# Nanobody mutations against UPF0386 protein TM5383_01118

The target is UPF0386 protein TM5383_01118, from Rhodobacterales.

Target sequence: MNAHATAERSFPCDLIKSRHPLNISKHEQRVLHELALGGSIHHERGENGKIYAVTCFTRAGHVLADCTLDVFLRLRKRRLIRSQNGQPYRASAKGIKAVRAQLNQR

Starting nanobody, numbered sequentially like the target: QVQLVETGGGLVQTGGSLRLSCKASGRIFLAYSMGWFRQAPGKERDFVAKIGRQGRYATYADSVKGRFTISRDNASNMVYLLMNNLKPEDTAVYYCAALSLGDVTIINPRDFDYWGQGTQVTVSS

The predicted pose of the binder on its target:
């Protein structure tokens, strides 16, 4: 079989847009997974307008400690999470796709 | 959703101290900044103090700076207001309030989502 290849089966080495869609750490994946299940990341902005703290809640309301400020900032920079109008962050469509790719693990 | 219950009010002489407590019940207490407001008879509800979700930032009204300290215990879902060097002008009903918006500069009572029933503090001269 071919594509499977493949990748075995890497076909188009083209632009090498990436060897993997994203290079996601274990902590980043756990955060994204919980967001995909209905969790949220609540941020707090300081007087200078910058986000200084975040707290990630699972759907059940438990705190997920994996979501440090560092993890949050990397997820946001890669547009794997998004917020509307100052609301808590949720997984973006790109973030959900990244979780699904990880769950399709070998 | 969130219920807030204040305790610890009472009568105290000028220069005295009180500690107010606010028990929050409901889920996701850590999702809220917590504040204290007060309302004297015939006046509007005024900001006293606010503490951020993780307890890192606290903001105080100028009239209470240096005398009052807000704190929170996220393990027990408690918020406290330690009031030292009380003055007659501190006499008011004190309210605990919860804010879901994540901005430390927000102090307008209209922006707060949940309120307690209040506890009376009376400072006699």
């Amino acid at each position: 079989m071919n594509a499977h290849a493949t990748a075995e089966r890497s076909f188009p080495c083209d632009l090498i847009k990436s060897r993997h869609p994203l290079n996601i750490s274990k902590h980043e994946q756990r955060v994204l997974h919980e967001l995909a299940l209905g969790g949220s990341i609540h941020h707090e902005r300081g007087e200078n307008g910058k986000i200084y703290a975040v707290t990630c809640f699972t759907r059940a309301g438990h705190v997920l400690a994996d979501c440090t400020l560092d993890v949050f900032l990397r997820l946001r920079k890669r547009r794997l999470i998004r917020s509307q109008n100052g609301q808590p962050y949720r997984a973006s469509a790109k973030g959900i796709k990244a979780v699904r790719a990880q769950l399709n693990q070998r | 959703q969130v219920q807030l219950v204040e305790t610890g009010g009472g009568l105290v002489q000028t220069g005295g101290s009180l500690r107010l407590s606010c028990k929050a019940s409901g889920r996701i207490f850590l999702a809220y900044s917590m504040g204290w407001f007060r309302q004297a008879p015939g006046k509007e509800r005024d900001f006293v103090a606010k503490i951020g979700r993780q307890g890192r930032y606290a903001t105080y009204a100028d009239s209470v700076k240096g005398r009052f300290t807000i704190s929170r215990d996220n393990a027990s879902n408690m918020v406290y207001l330690l009031m030292n060097n009380l003055k007659p002008e501190d006499t008011a009903v004190y309210y605990c309030a919860a804010l879901s918006l994540g901005d430390v500069t927000i102090i307008n009572p209209r922006d707060f989502d949940y309120w307690g029933q209040g506890t009376q503090v009376t400072v006699s001269s």

All structures and effects here are computed rather than measured, with each effect drawn from a comparison of predicted interfaces.

## CDR2 and CDR3 around the target's E44 and Y52

Step 1 makes Y57Q in the nanobody's CDR2, and predicted affinity falls. In the parent, the tyrosine rests against target Y52. The mutant has no reliable modelled pose, but a flexible, polar glutamine is plausibly a poor substitute for a broad ring against an aromatic partner.

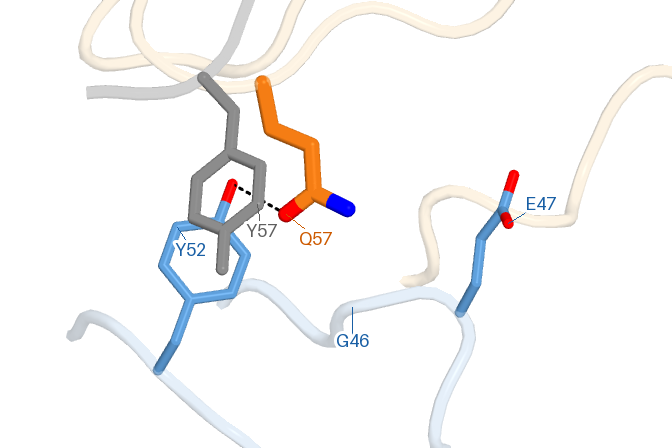
Y57Q beside target G46, E47 and Y52, with the old side chain in gray, the new one in orange and target residues in blue. In every panel, a dashed line is a polar contact in that particular model; the text counts only contacts that most of the models share.

Step 2, G52L in CDR2, is expected to hurt. The glycine only grazes target E44 and Y52, and the leucine version cannot be placed with confidence. Glycine may matter here for the room it leaves or the backbone shape it permits.

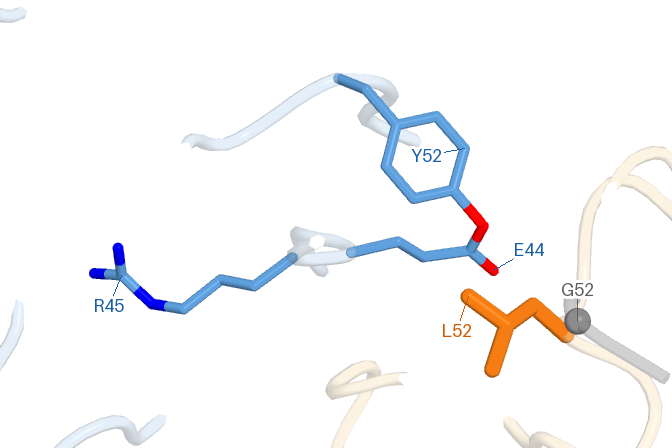
G52L with target E44, R45 and Y52.

Step 3 combines G52L with V104T in CDR3 and scores below the parent. The valine lies against target E44, R45, G46, E47 and Y52, with a backbone hydrogen bond to R45. Threonine has a similar shape but swaps a methyl for a hydroxyl. The new pose is uncertain, and since G52L is unfavorable alone, the threonine's effect is unclear.

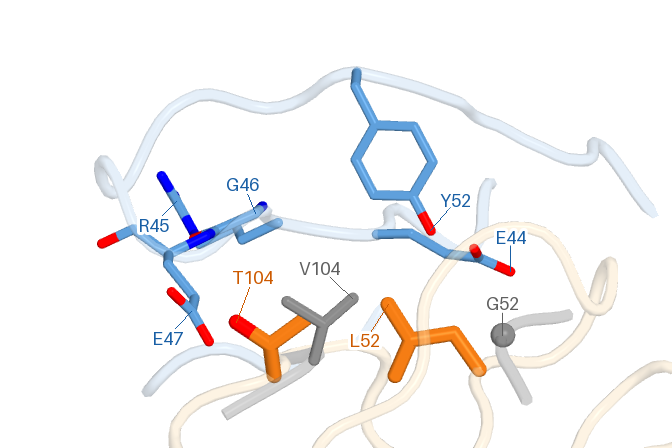
V104T and G52L with target E44, R45, G46, E47 and Y52.

Step 4 introduces G102S in CDR3, which is predicted to be deleterious. The glycine's backbone hydrogen-bonds to that of target R45. Serine could in principle do the same, yet no dependable pose emerges, suggesting that this bond needs a close approach or a conformation suited to glycine.

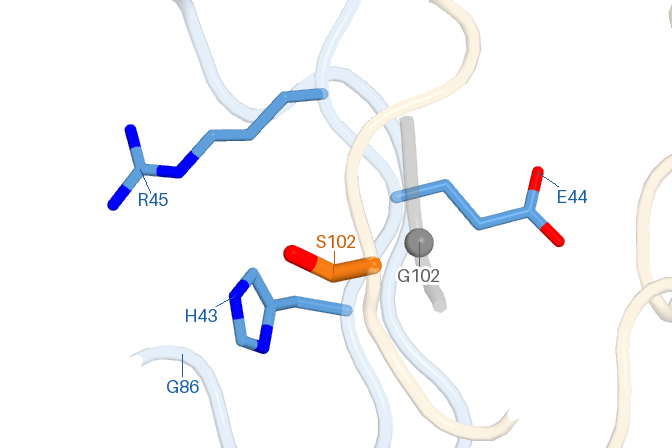
G102S with target H43, E44, R45 and G86.

With R53K in CDR2, step 5, predicted affinity rises. Lysine keeps the arginine's contacts: a hydrogen bond to the backbone of target H43, another from its own backbone to E44, and packing against E44. Neighboring nanobody Q54 gains a backbone hydrogen bond to E44 and packs against target Y52 and A53. The slimmer side chain, still positively charged, may let the loop settle closer. This design becomes the parent.

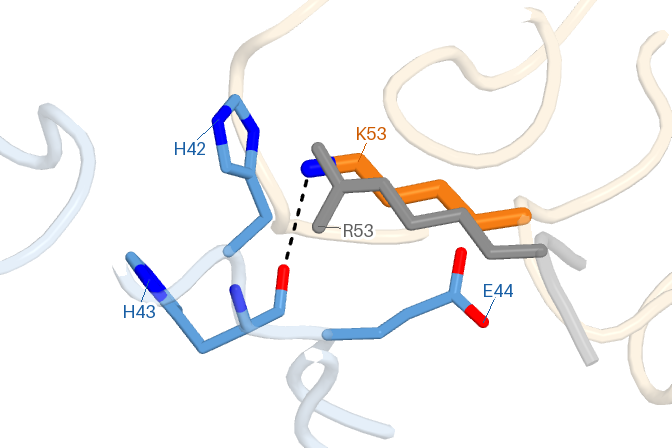
R53K with target H42, H43 and E44.

Step 6 repeats G102S on the new parent, and it is again expected to hurt. The glycine still makes its backbone bond to target R45, while the serine mutant again lacks a trustworthy pose. The change in CDR2 does not seem to ease the constraint in CDR3.

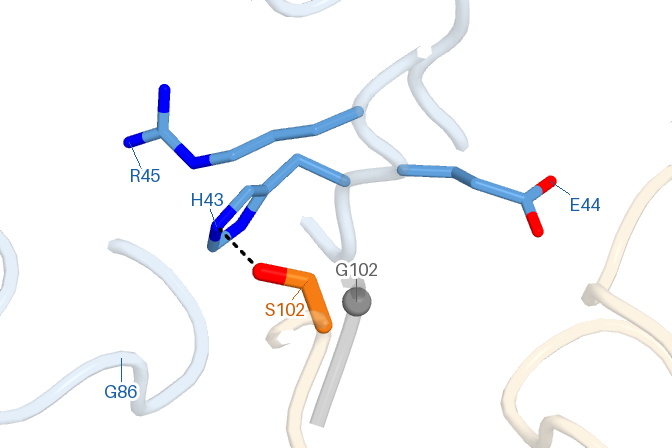
G102S with target H43, E44, R45 and G86.

Step 7 pairs G52D with D103R in CDR3, and predicted affinity falls sharply. The glycine brushes target E44 and the original aspartate brushes target R45. Each mutation puts a charge near a like charge, so repulsion is plausible, but the mutant's placement is unresolved and neither can be singled out.

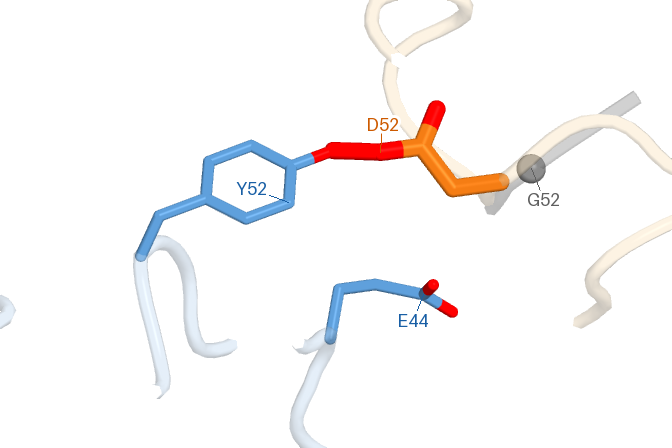
G52D with target E44 and Y52.

Step 8, G102N, scores far below the parent. The backbone bond to target R45 cannot be confirmed, as the complex is no longer modelled confidently. Asparagine often substitutes for glycine in turns, so its larger penalty relative to serine hints at a lack of space.

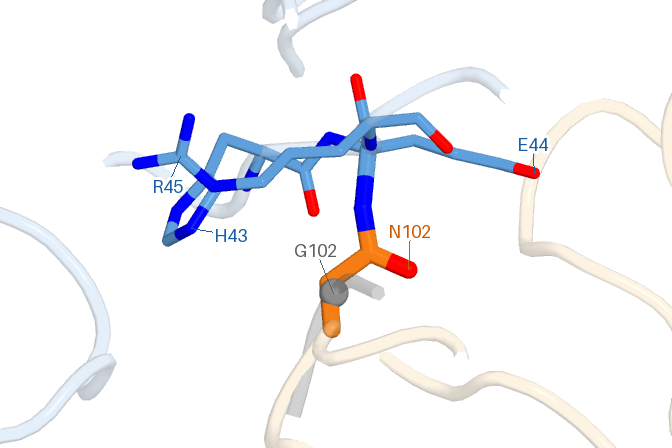
G102N with target H43, E44 and R45.

## The flanks near the target's F57, E47 and P88

In step 9, I28Y in CDR1 and Y57E are together predicted to be strongly deleterious. The isoleucine packs against target F57 and G61, and the parent's Y57 now spans target G46, E47 and Y52. No firm pose results. Losing that ring again may contribute, as may placing an acid near E47, but the added bulk at 28 could also matter.

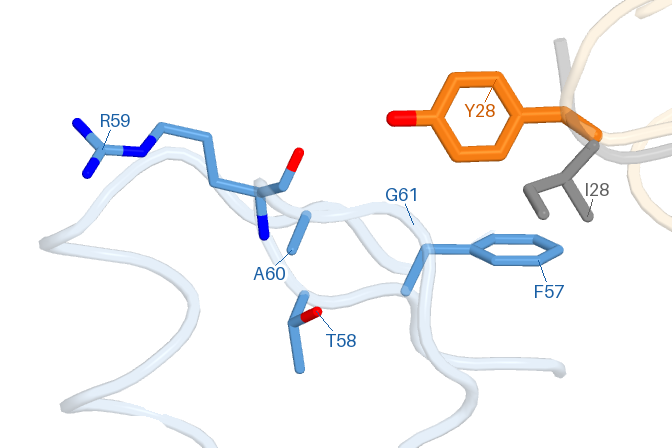
I28Y with target F57, T58, R59, A60 and G61.

Step 10 makes V104D and T105L in CDR3, and predicted affinity drops steeply. The valine covers target E44 through E47 and bonds to the R45 backbone, whereas the threonine has no consistent contact in this parent. Aspartate between two target glutamates is a likely liability, though the pose is uncertain and the leucine is not tested separately.

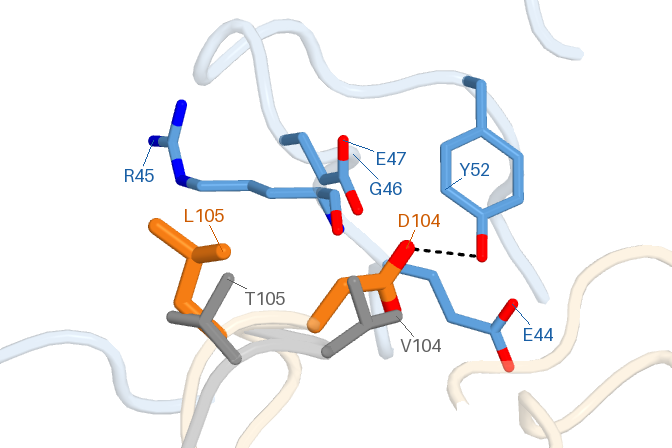
V104D and T105L with target E44, R45, G46, E47 and Y52.

Step 11, K53Q with V104A, is expected to hurt. Both original residues pack on target E44 and hydrogen-bond to the target backbone, at H43 and R45 respectively. Glutamine removes a positive charge and alanine shrinks the packing surface. Either could explain the result, and the model offers no reliable arrangement to distinguish them.

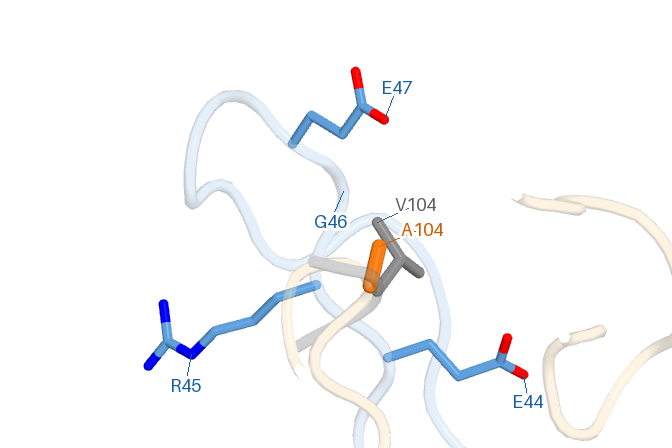
V104A with target E44, R45, G46 and E47.

Step 12 brings L101F and T105S into CDR3 and scores well below the parent. The leucine sits against target G86 and Q87, while the threonine makes no lasting contact. A rigid ring may fit that loop poorly, or the threonine may help shape CDR3; without a credible pose, both remain guesses.

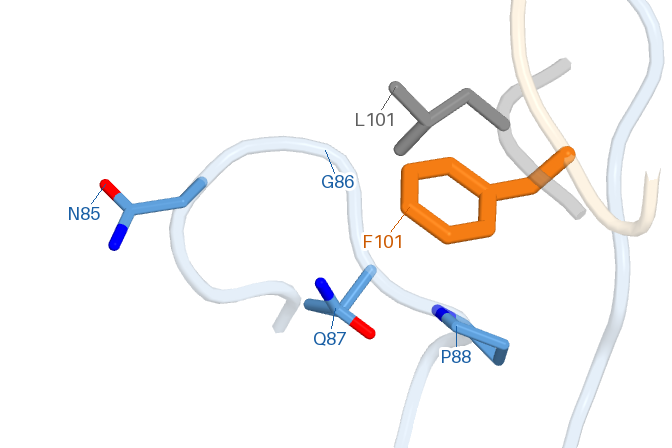
L101F with target N85, G86, Q87 and P88.

Step 13 combines I28K with S100K in CDR3 and is predicted to be beneficial. K28 preserves the isoleucine's packing on target F57 and G61, presumably through its hydrocarbon stem. Where the serine had no stable contact, K100 reaches target H42 and P88. That added reach is an appealing explanation, although the pair shares the credit. Both lysines are carried forward.

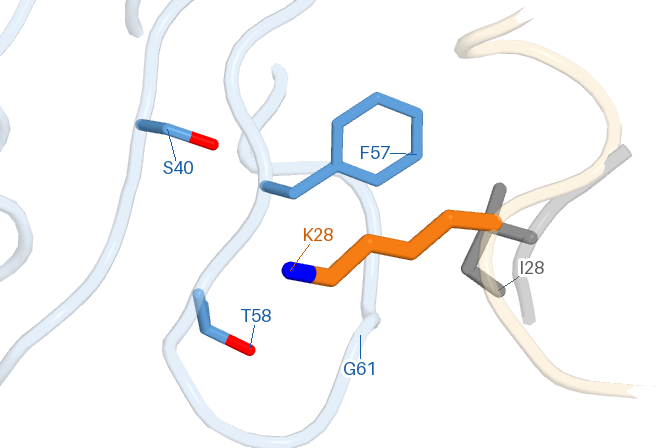
I28K with target S40, F57, T58 and G61.

## The target's H42–R45 strand and its surroundings

Step 14, G52L with D103E, lowers predicted affinity greatly. The parent's residues only skim target E44 and R45 respectively, and the mutant cannot be positioned reliably. Glutamate retains the charge at 103 but lengthens the side chain. Leucine at 52 is already suspect, so this says little about glutamate alone.

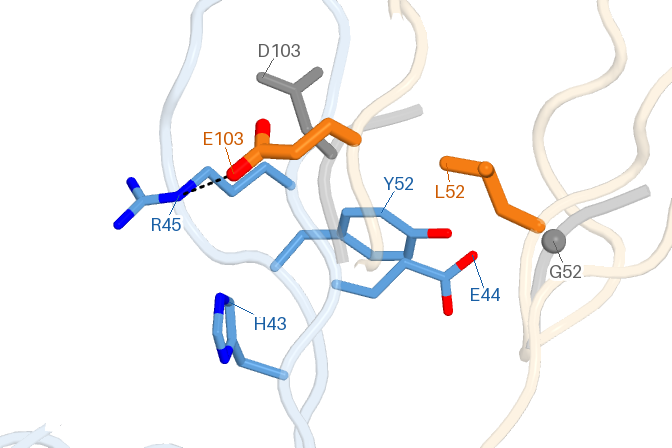
G52L and D103E with target H43, E44, R45 and Y52.

In step 15, L30G in CDR1 and G102R are expected to hurt badly. The leucine now has only glancing contact with target F57 and V63, while G102 holds its backbone bond to R45. The mutant's pose is undetermined. A large arginine at 102 fits the pattern set by serine and asparagine, though a loosened CDR1 could add to the loss.

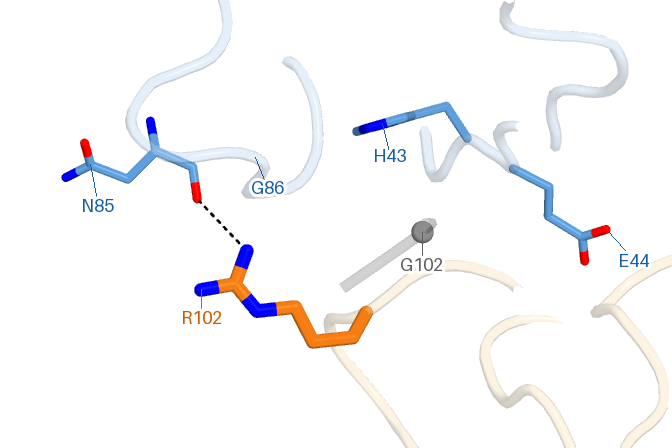
G102R with target H43, E44, N85 and G86.

Step 16 makes K28F and K53F, and predicted affinity falls a long way. F28 still lies against target F57 and G61. F53 packs on target H42, H43, E44, A53 and V54 and keeps its backbone bond to E44, but the hydrogen bond to H43 disappears. Nanobody K100 also loses touch with H42 and P88. Wider packing at 53 apparently cannot offset these losses and the removal of two positive charges.

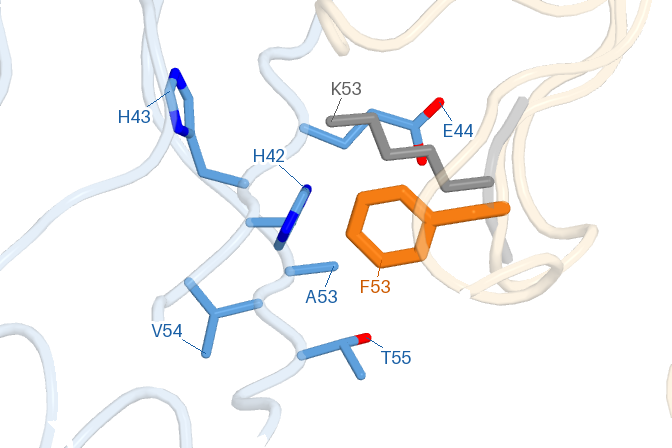
K53F with target H42, H43, E44, A53, V54 and T55.

Step 17, L30Y with K53Y, ends up far below the parent. The leucine's contact with target F57 and V63 is marginal, whereas the lysine hydrogen-bonds to H43 and E44. The new complex has no well-defined pose. Another ring at 53 accompanies a large loss, but again a second mutation clouds the cause.

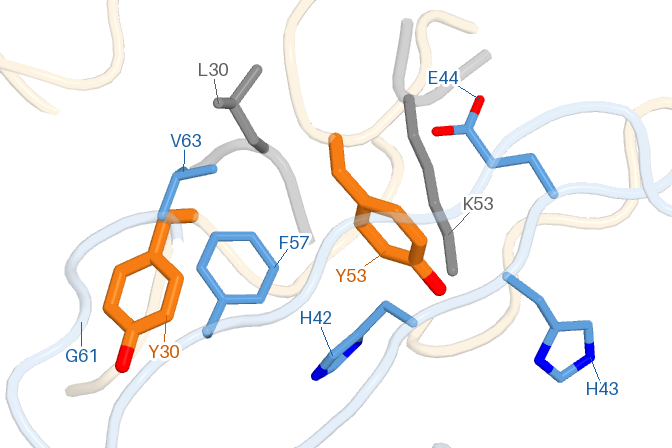
K53Y and L30Y with target H42, H43, E44, F57, G61 and V63.

Step 18 makes G52S, which is predicted to be deleterious. The glycine grazes target E44, and the serine just as lightly touches E44 and Y52. These contacts do not explain the decline. With even a small side chain disfavored, glycine's backbone freedom may be what counts.

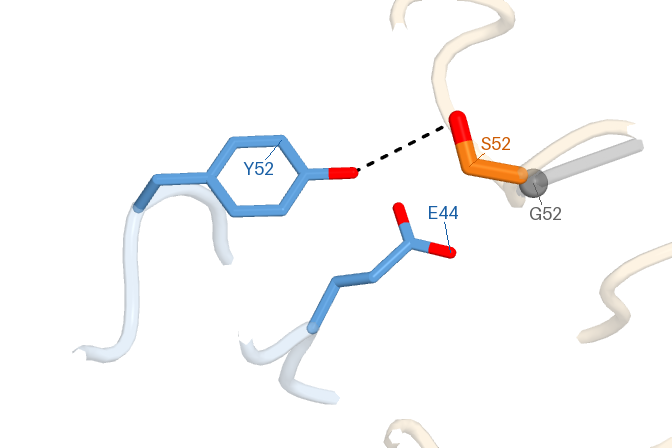
G52S with target E44 and Y52.

Step 19 joins S33G in CDR1 with L99I in CDR3, and predicted affinity rises. The serine's hydrogen bond to target E44 is lost, and glycine makes no regular contact in its place. Neither leucine nor isoleucine at 99 touches the target consistently. The contacts leave the gain unexplained, though the loops might settle more favorably. Both mutations are kept.

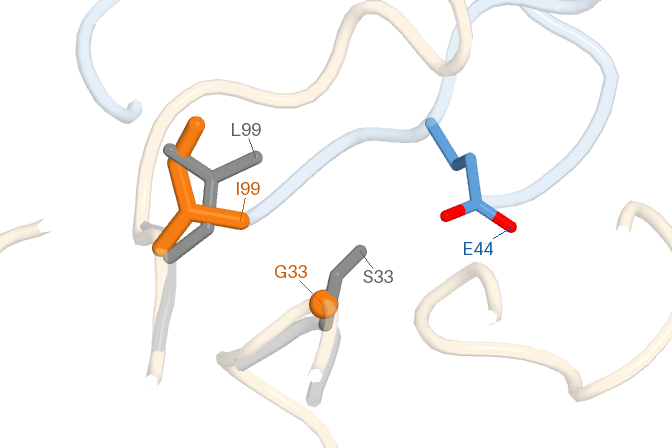
S33G and L99I with target E44.

## The assembled interface

The best design carries I28K, S33G, R53K, L99I and S100K. It scores far above the starting nanobody, and its interface is modelled with confidence.

Final sequence: QVQLVETGGGLVQTGGSLRLSCKASGRKFLAYGMGWFRQAPGKERDFVAKIGKQGRYATYADSVKGRFTISRDNASNMVYLLMNNLKPEDTAVYYCAAIKLGDVTIINPRDFDYWGQGTQVTVSS

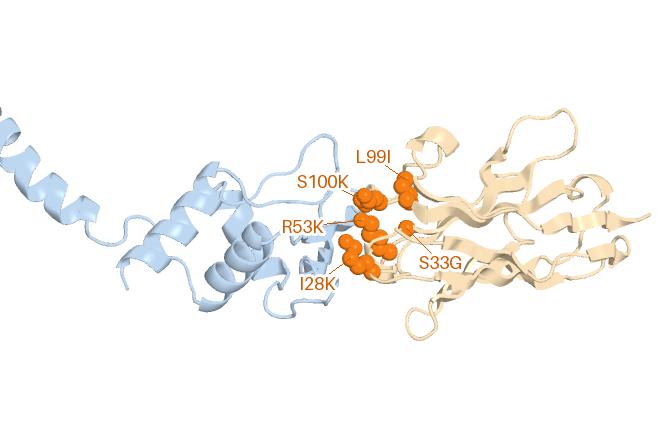
The whole final complex, with the target in pale blue, the nanobody in pale orange and side chains that differ from the start as orange spheres.

## What this target wants

The predictions favor a binder that grips the target's H43–R45 stretch largely through backbone hydrogen bonds. Nanobody K53 bonds to H43 and E44, Q54 to E44, and G102 and V104 to R45. Lysine is preferred over arginine at 53, and valine supplies compact packing at 104.

Around this center, the favored design sets an aromatic Y57 against target G46, E47 and Y52, with nanobody R56 also on Y52 and T105 on E47. On the flanks, long side chains provide reach: K100 meets target H42 and P88, L101 meets G86 and Q87, and K28 meets F57 and G61. Nanobody A31 rests on H42 and F57, while R27 hydrogen-bonds to the backbone of target A60. Glycine at 33 and isoleucine at 99 are favored as a pair, without steady target contacts.

The clearest things to avoid are side chains at nanobody positions 52 and 102, where even serine lowers predicted affinity, and loss of the ring at 57. Evidence from paired mutations also argues, less firmly, against aromatics at 28, 53 and 101 and against new acids near target E44 and E47.